The target is a leucine-rich repeat domain-containing protein from Eggerthia catenaformis, possibly just one domain of it. Its site is a surface made mostly of loops and rich in aromatic side chains.

Target sequence: MGTKAFTGESTIIGLRLADTITTVEENSFAENKNLKIFIAGKGLSELKNYSLYHSLELKEIYLNKDLRKIGAQSFVWCSSLEKVVIPGKTTDVHTAAFYNCSDMVNVYGVKGSSAEKAANYNKIPFREL

Starting antibody Fv, with heavy (HC) and light (LC) variable domains: VH: QVQLVQSGAEVKKPGASVKVSCKASGYTFTDSFISWVRQAPGQGLEWMGWINTSGGATSYNQKLQGRVTMTTDTSTSTAYMELRSLRSDDTAVYYCARGEGYDDTRLLYWGQGTLVTVSS VL: DIVMTQSPDSLAVSLGERATINCKSSQSLYRRTRGRNYLTWYQQKPGQPPKLLIYWASTRASGVPDRFSGSGSGTDFTLTISSLQAEDVAVYYCQSDYEPPLTFGQGTKLEIK

The two are predicted to dock like this:
Amino acid sequence: MGTKAFTGESTIIGLRLADTITTVEENSFAENKNLKIFIAGKGLSELKNYSLYHSLELKEIYLNKDLRKIGAQSFVWCSSLEKVVIPGKTTDVHTAAFYNCSDMVNVYGVKGSSAEKAANYNKIPFREL
Amino acid sequence: QVQLVQSGAEVKKPGASVKVSCKASGYTFTDSFISWVRQAPGQGLEWMGWINTSGGATSYNQKLQGRVTMTTDTSTSTAYMELRSLRSDDTAVYYCARGEGYDDTRLLYWGQGTLVTVSS
Amino acid sequence: DIVMTQSPDSLAVSLGERATINCKSSQSLYRRTRGRNYLTWYQQKPGQPPKLLIYWASTRASGVPDRFSGSGSGTDFTLTISSLQAEDVAVYYCQSDYEPPLTFGQGTKLEIK
């Protein structure tokens, strides 16, 4: 998976998945050393376990409202992660999704959702969208 | 009880490859990481990498990246480590080891070790 | 990569006396969100694979005698054997399990004086 600039600026390294992609498989971004911003396409239904595993530069993740599932340790060892936006009220977020993630991360989501429960379980600040 | 049984000793020439197996029993194979650790004669322990047995995610020691491949065969509950382009300084005992579950980075259970000798 | 440095490289201690082994990491092994230090101690006797003694800096593994204890936090850690027994002759290793690579210290050889 390569990196993309969303603004045409060489200093912004981001990726928006094509709307036809439904699943981010385990270890899909292992070679992803320069990616700082990840944006789900409209068709994304599942982040599998370890899907964004060890993405050292990744700072911000924007997911879609129809995302069904975020697997265990999807963000493990994302050492720079600051922001994960989970707008789906019914997205099933595994309680271990944020295990050994950055101590800087904040989760943005819907009050009462699985995202809020997972954030609280992991002592991660939760902010209502 | 958890057991990790490794394949037997190997003698190889420089430039060859070696593939060491690690057969697991006494637990559900697909719920752990398998680490590989080597120890040259008279030297300390060196972590080589690991593989997640459920989805095959790997992380390799950068010093060995490009020469090492770790795989699993869930039908036989066996993990494999292949080291290519062998050099004389790859002579070592090679261990497999694991923790209690896929979120456990401790090396709680160890195989008996496999001596690989690389000599011209 | 996290570098793990042990001291001393070797020591000799009389039976029944206290042995102390130090381990220092190049960065903190503490995770605020888990409330744990990701530091593990192993014992290796001649001709045997390593055996896990202590994890999370201070928690003894099942079956490890009470004379073994771990302490420390952040970057500085200590393994203590309160009353050395003959069976404790081994090489001891610390290891970071904070994040890959899961690096080991160089080892400390413990002998009977």
């Amino acid at each position: 998976m390569g990196t993309k600039a969303f603004t045409g600026e060489s200093t912004i390294i981001g990726l928006r998945l094509a709307d036809t992609i439904t699943t981010v498989e385990e270890n899909s971004f292992a070679e992803n050393k320069n990616l700082k911003i990840f944006i789900a396409g409209k068709g994304l239904s599942e982040l599998k376990n370890y899907s964004l595993y060890h993405s050292l530069e990744l700072k911000e993740i924007y997911l879609n409202k129809d995302l069904r599932k975020i697997g265990a340790q999807s963000f493990v060892w994302c050492s720079s992660l600051e922001k994960v936006v989970i707008p789906g009220k019914t997205t099933d977020v595994h309680t271990a999704a944020f295990y050994n993630c950055s101590d800087m991360v904040n989760v943005y989501g819907v009050k009462g959702s699985s995202a809020e429960k997972a954030a609280n379980y992991n002592k991660i600040p939760f902010r209502e969208l | 009880q958890v057991q990790l049984v490794q394949s037997g000793a190997e003698v190889k020439k420089p430039g060859a490859s070696v593939k060491v197996s690690c057969k697991a029993s006494g637990y559900t194979f697909t719920d752990s990481f398998i680490s590989w650790v080597r120890q040259a004669p008279g030297q300390g322990l060196e972590w080589m990498g690991w593989i997640n047995t459920s989805g095959g995610a790997t992380s390799y020691n950068q010093k060995l990246q490009g020469r090492v491949t770790m795989t699993t065969d869930t039908s036989t509950s066996t993990a494999y480590m292949e080291l290519r382009s062998l050099r004389s300084d790859d002579t070592a005992v090679y261990y497999c080891a694991r923790g209690e579950g896929y979120d456990d980075t401790r090396l709680l259970y160890w195989g008996q070790g496999t001596l690989v000798t690389v000599s011209s | 990569d996290i570098v793990m440095t042990q001291s001393p490289d070797s020591l000799a201690v009389s039976l029944g006396e206290r042995a102390t082994i130090n381990c220092k990491s190049s960065q903190s092994l503490y995770r605020r969100t888990r409330g744990r230090n990701y530091l593990t101690w192993y014992q290796q006797k001649p001709g045997q694979p390593p055996k896990l003694l202590i994890y999370w800096a201070s928690t003894r593994a099942s079956g490890v005698p009470d004379r073994f204890s771990g302490s420390g936090s952040g970057t500085d850690f200590t393994l203590t054997i309160s009353s050395l027994q003959a069976e404790d002759v081994a090489v001891y290793y610390c290891q970071s399990d904070y994040e890959p690579p899961l690096t080991f210290g160089q080892g400390t050889k413990l002998e009977i004086k």

Numbering runs sequentially along each chain, and residues without an HC or LC label are the target's. At the outset, HC faces Glu26, Tyr50 and Tyr53, LC faces Asn100 and Asp103, and both reach Trp77 and Tyr99. All structures and binding changes here are computed, not measured in the lab.

Each mutant is built from and compared with the working design, the best so far.

Q: Would LC Y38V with LC E99T be a step backward for this binder?

A: Yes, predicted binding worsens. LC Tyr38 in CDR-L1 hydrogen-bonds to Asn100, and LC Glu99 in CDR-L3 rests against Trp77. The mutant cannot be placed reliably, so its contacts are unknown and neither replacement can be singled out. Both are dropped.

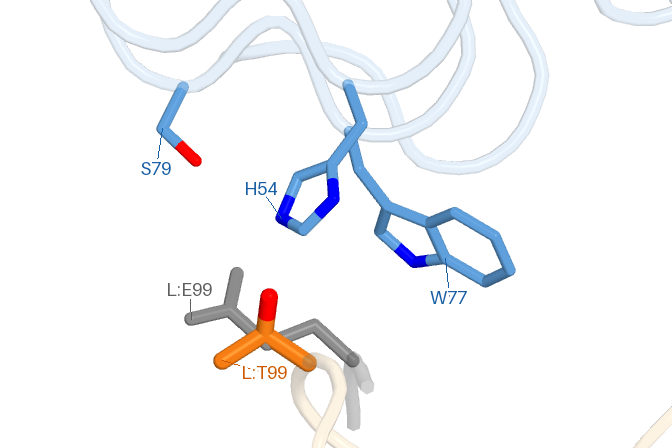
LC E99T overlaid on the earlier pose near His54, Trp77 and Ser79, with the old side chain gray, the new one orange and target residues blue. The close-ups each come from a single predicted structure, whose polar contacts are dashed; the description keeps to bonds found in a majority of the models.

Q: Is LC R34G likely to strengthen binding?

A: Yes, likely, and it enters the working design. LC Arg34 in CDR-L1 lies against Tyr99, whereas glycine forms a backbone-to-backbone hydrogen bond with Asn122. The pose shifts: HC Asp103 gains a hydrogen bond to Tyr99, and LC Thr33 trades its side-chain contacts with the target's Asp103 for packing on Cys101. Shedding a long side chain may let the loop settle closer.

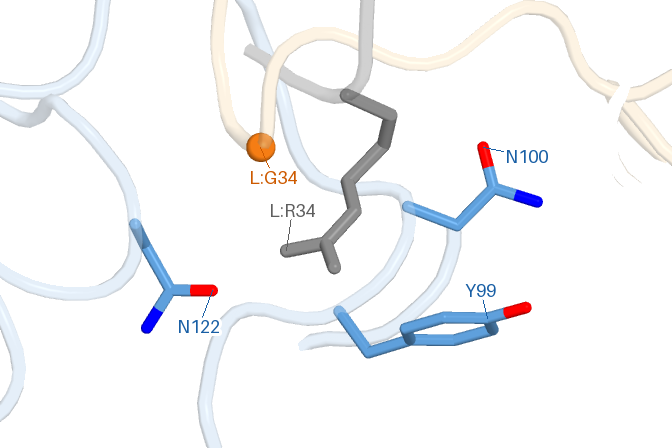
LC R34G with Tyr99, Asn100 and Asn122.

Q: Does HC S59N weaken predicted binding?

A: No, binding looks unaffected. HC Ser59 in CDR-H2 only grazes Tyr53, and asparagine just brushes Tyr53 and His54. Neither small polar group takes hold, and serine stays.

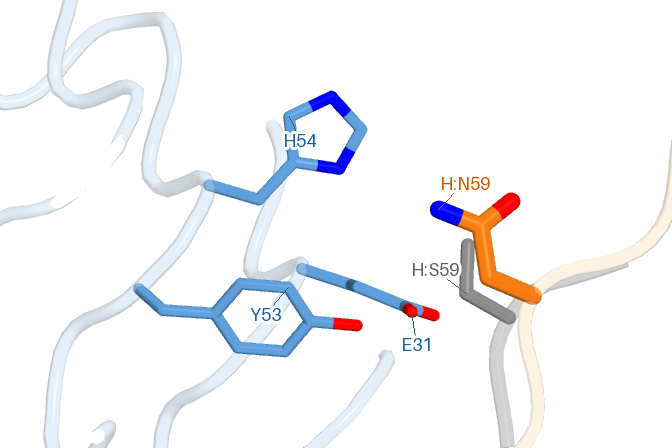
HC S59N with Glu31, Tyr53 and His54.

Q: Should I expect HC S32Y to leave binding intact, or change it?

A: Expect it to stay intact. Neither serine nor tyrosine at this CDR-H1 position touches the target consistently, so the ring seems to have no partner. The working design is unchanged.

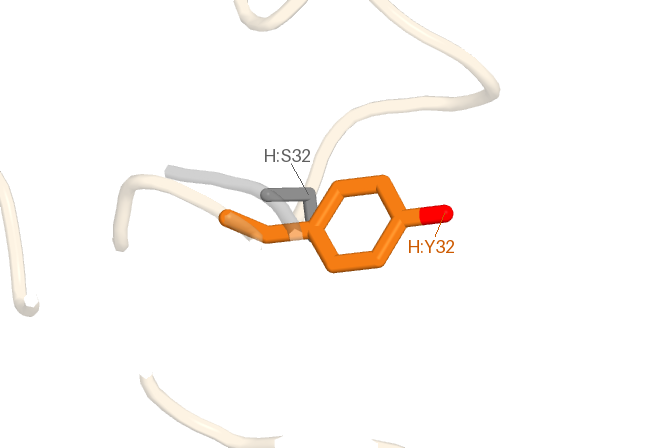
HC S32Y, with no target residue close enough to draw.

Q: Will the target be bound less tightly after LC Y38L?

A: No, about equally tightly, by prediction. LC Tyr38 packs against Tyr99 and Asn100 and hydrogen-bonds to the Asn100 backbone. Leucine keeps the packing without the bond, while LC Arg31 gains a salt bridge to Asp103. The hydroxyl appears dispensable, or else its loss is offset. Tyrosine stays.

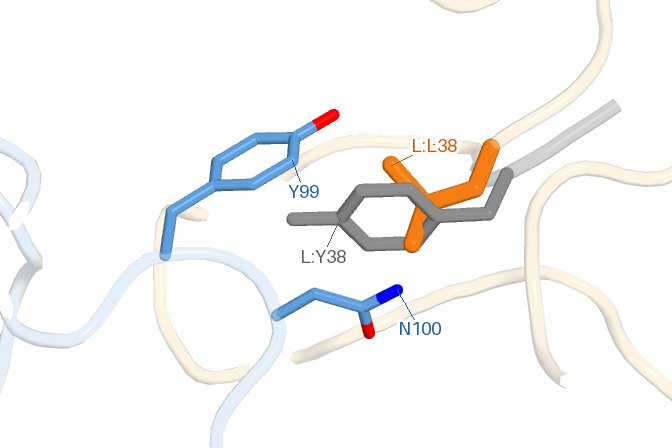
LC Y38L with Tyr99 and Asn100.

Q: Would LC T33D set this binder back?

A: Yes, predicted binding worsens sharply, and the mutant is discarded. LC Thr33 in CDR-L1 nestles against Cys101 and Ile124, hydrogen-bonds to the Ser102 backbone, and bonds to Asp103 through its own backbone. No dependable pose emerges with aspartate. Plausibly, a negative charge is unwelcome beside nonpolar side chains and the acidic Asp103.

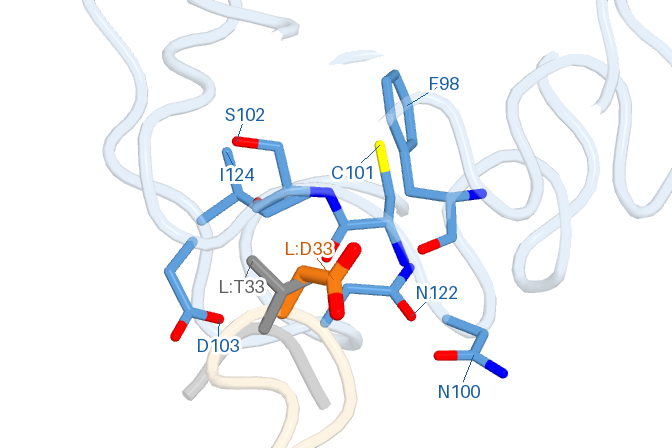
LC T33D overlaid on the earlier pose near Cys101, Ser102, Asp103 and Ile124.

Q: Are LC R31V and LC Y38H together likely to strengthen binding?

A: No, they probably weaken it greatly, and neither is kept. Both original CDR-L1 residues pack against Asn100 and hydrogen-bond to it, and the mutant's placement is too uncertain to read. Disturbing two partners of Asn100 at once may be the problem, though their shares cannot be separated.

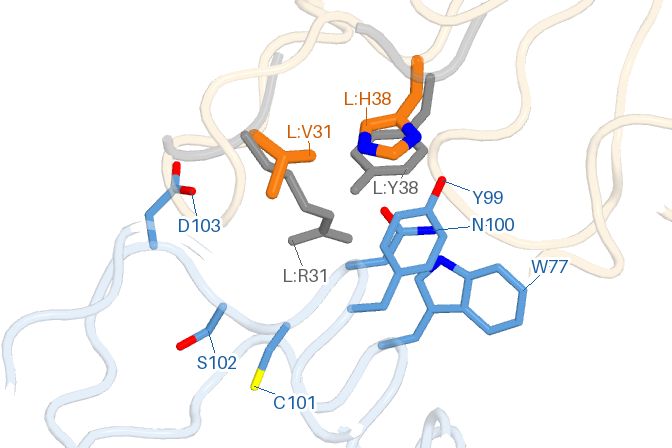
LC R31V and LC Y38H near Tyr99, Asn100 and Asp103.

Q: Does HC S54N weaken binding in the model?

A: No, it looks much the same. HC Ser54 in CDR-H2 hydrogen-bonds to Glu26, while asparagine merely skims Glu25. That bond apparently contributes little, perhaps because water competes for it. Serine is retained.

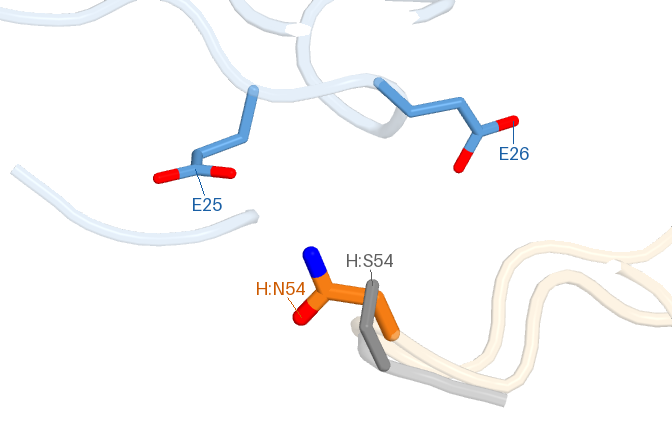
HC S54N with Glu25 and Glu26.

Q: Should I expect HC F33H with HC T105S to preserve binding, or change it?

A: Expect a change for the better, and both join the working design. HC Phe33 in CDR-H1 packs on Tyr50 and Tyr53; histidine keeps the Tyr50 contact and adds a hydrogen bond to Glu26. HC Thr105 in CDR-H3 touches Trp77, whereas serine has no consistent partner in this mutant. A polar ring may suit the border between aromatic and acidic residues, but the credit belongs to the pair.

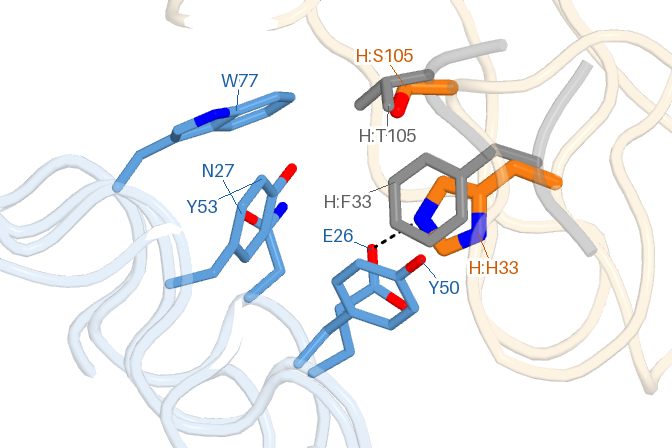
HC F33H and HC T105S with Glu26, Tyr50, Tyr53 and Trp77.

Q: Will the target be held less tightly after HC D104I?

A: No, far more tightly according to the prediction, so it is carried forward. HC Asp104 in CDR-H3 touches Tyr50 and hydrogen-bonds to it through both side chain and backbone. Isoleucine gives up those bonds and packs against Tyr50, Tyr53 and Trp77 together. This aromatic cluster probably prefers a hydrocarbon to a charge that is costly to strip of water. Elsewhere, HC Trp50 gains a hydrogen bond to Tyr53 and HC Asn52 one to Asn27, while CDR-H3 loses bonds to Gln73 and Tyr99.

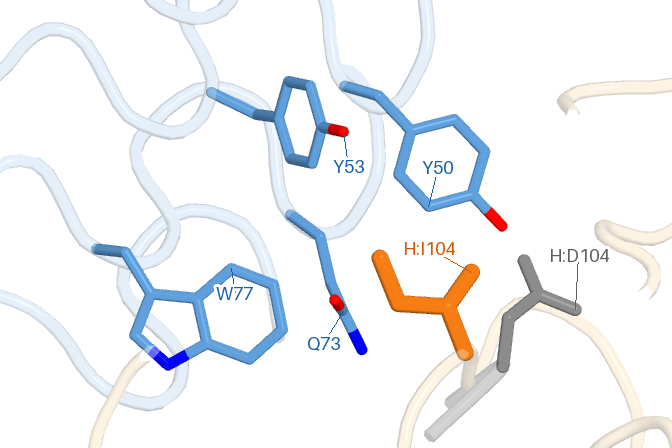
HC D104I with Tyr50, Tyr53, Gln73 and Trp77.

Q: Would HC L108F be a step backward?

A: No, the prediction is more like standing still. Neither side chain at this CDR-H3 position makes lasting contact with the target. LC Arg31 picks up packing on Cys101 without evident benefit, and leucine stays.

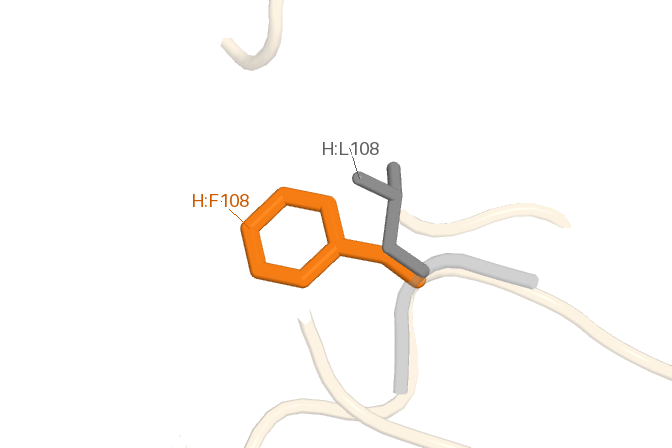
HC L108F, with no target residue near enough to show.

Q: Is HC N52W with HC S59R likely to strengthen binding?

A: No, it probably weakens it, and both are dropped. In CDR-H2, HC Asn52 hydrogen-bonds to Glu26 and Asn27; tryptophan instead packs against those two, Tyr50 and Tyr53. Where serine grazes Tyr53, HC Arg59 bonds to Asn27 and His54 and lies against Ala30 and Tyr53. However, HC His33 loses its Tyr50 packing and HC Trp50 its bond to Tyr53. The added bulk may displace better-fitting neighbors, though either replacement could be responsible.

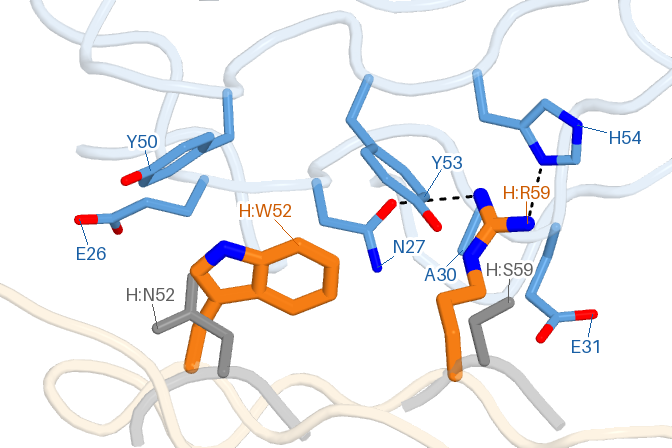
HC N52W and HC S59R with Glu26, Asn27, Tyr50, Tyr53 and His54.

Q: Does HC S59H with LC Y98D weaken predicted binding?

A: Yes, severely, and neither is kept. HC His59 adds a hydrogen bond to Tyr53. LC Tyr98 in CDR-L3 bonds to Trp77 through its backbone, whereas aspartate uses its side chain to bond to Trp77 and Asn100. Meanwhile LC Arg31 and LC Tyr38 lose their bonds to Asn100, and HC Asp103 takes over from HC Arg106 in bonding to Tyr99. Disruption around Asn100 may outweigh the gains, but neither replacement is tested alone.

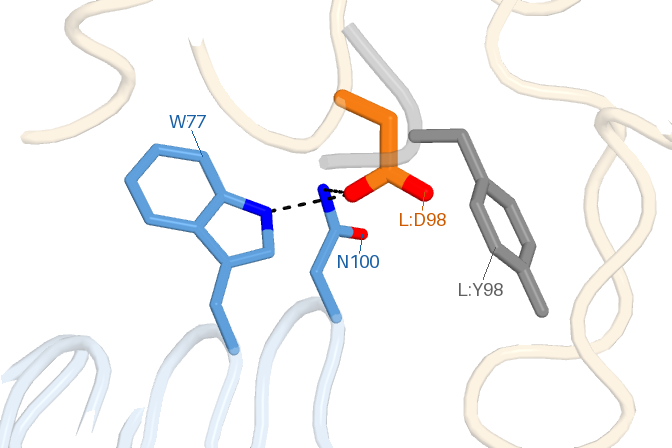
LC Y98D with Trp77 and Asn100.

Q: Should I expect LC G34L to leave binding intact, or change it?

A: Expect a change for the worse, so glycine stays. Leucine keeps the backbone bond to Asn122 and adds packing against Tyr99, Tyr121 and Asn122. Yet LC Thr33 loses contact with Cys101, and LC Asp97 loses its backbone bond to Trp77. Since glycine outperforms both arginine and leucine, the loop seems to benefit from smallness or flexibility here.

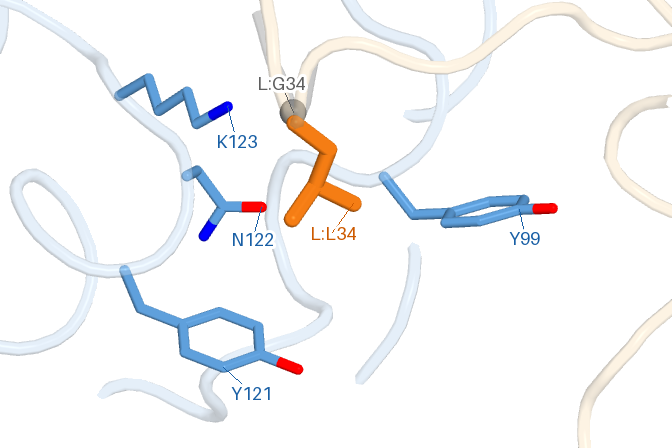
LC G34L with Tyr99, Tyr121 and Asn122.

The best design overall carries LC R34G, HC F33H, HC T105S and HC D104I. It is predicted to bind far better than the start, with a confidently modelled interface.

Final sequence: VH: QVQLVQSGAEVKKPGASVKVSCKASGYTFTDSHISWVRQAPGQGLEWMGWINTSGGATSYNQKLQGRVTMTTDTSTSTAYMELRSLRSDDTAVYYCARGEGYDISRLLYWGQGTLVTVSS VL: DIVMTQSPDSLAVSLGERATINCKSSQSLYRRTGGRNYLTWYQQKPGQPPKLLIYWASTRASGVPDRFSGSGSGTDFTLTISSLQAEDVAVYYCQSDYEPPLTFGQGTKLEIK

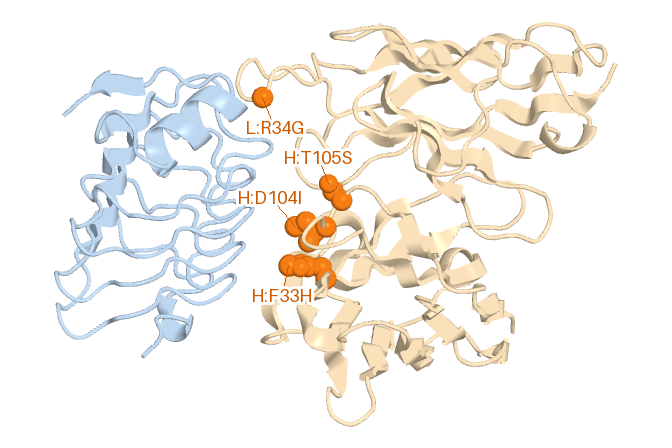
The final complex, with the target pale blue, the binder pale orange and side chains that differ from the start as orange spheres.

On the HC side, the predictions favor a branched hydrophobic residue, HC Ile104, against Tyr50, Tyr53 and Trp77, with HC Trp50 and HC Tyr102 packing alongside. Compact, polar HC Asn52 suits Glu26 and Asn27. HC His33 and HC Ser105 are favored as a pair; in the final model they pack on Tyr50 and Trp77 respectively, and the histidine's bond to Glu26 is no longer seen.

On the LC side, they favor glycine at position 34 by Asn122, uncharged threonine at 33 by Cys101 and Ile124, arginine at 31 bonding to Asn100, and tyrosine or leucine at 38 against Tyr99 and Asn100.

They disfavor aspartate at HC 104 or LC 33, large side chains at LC 34, paired bulky replacements in CDR-H2, and combinations that disturb the bonds to Asn100. Extra contacts can come with weaker predicted binding when established ones are lost.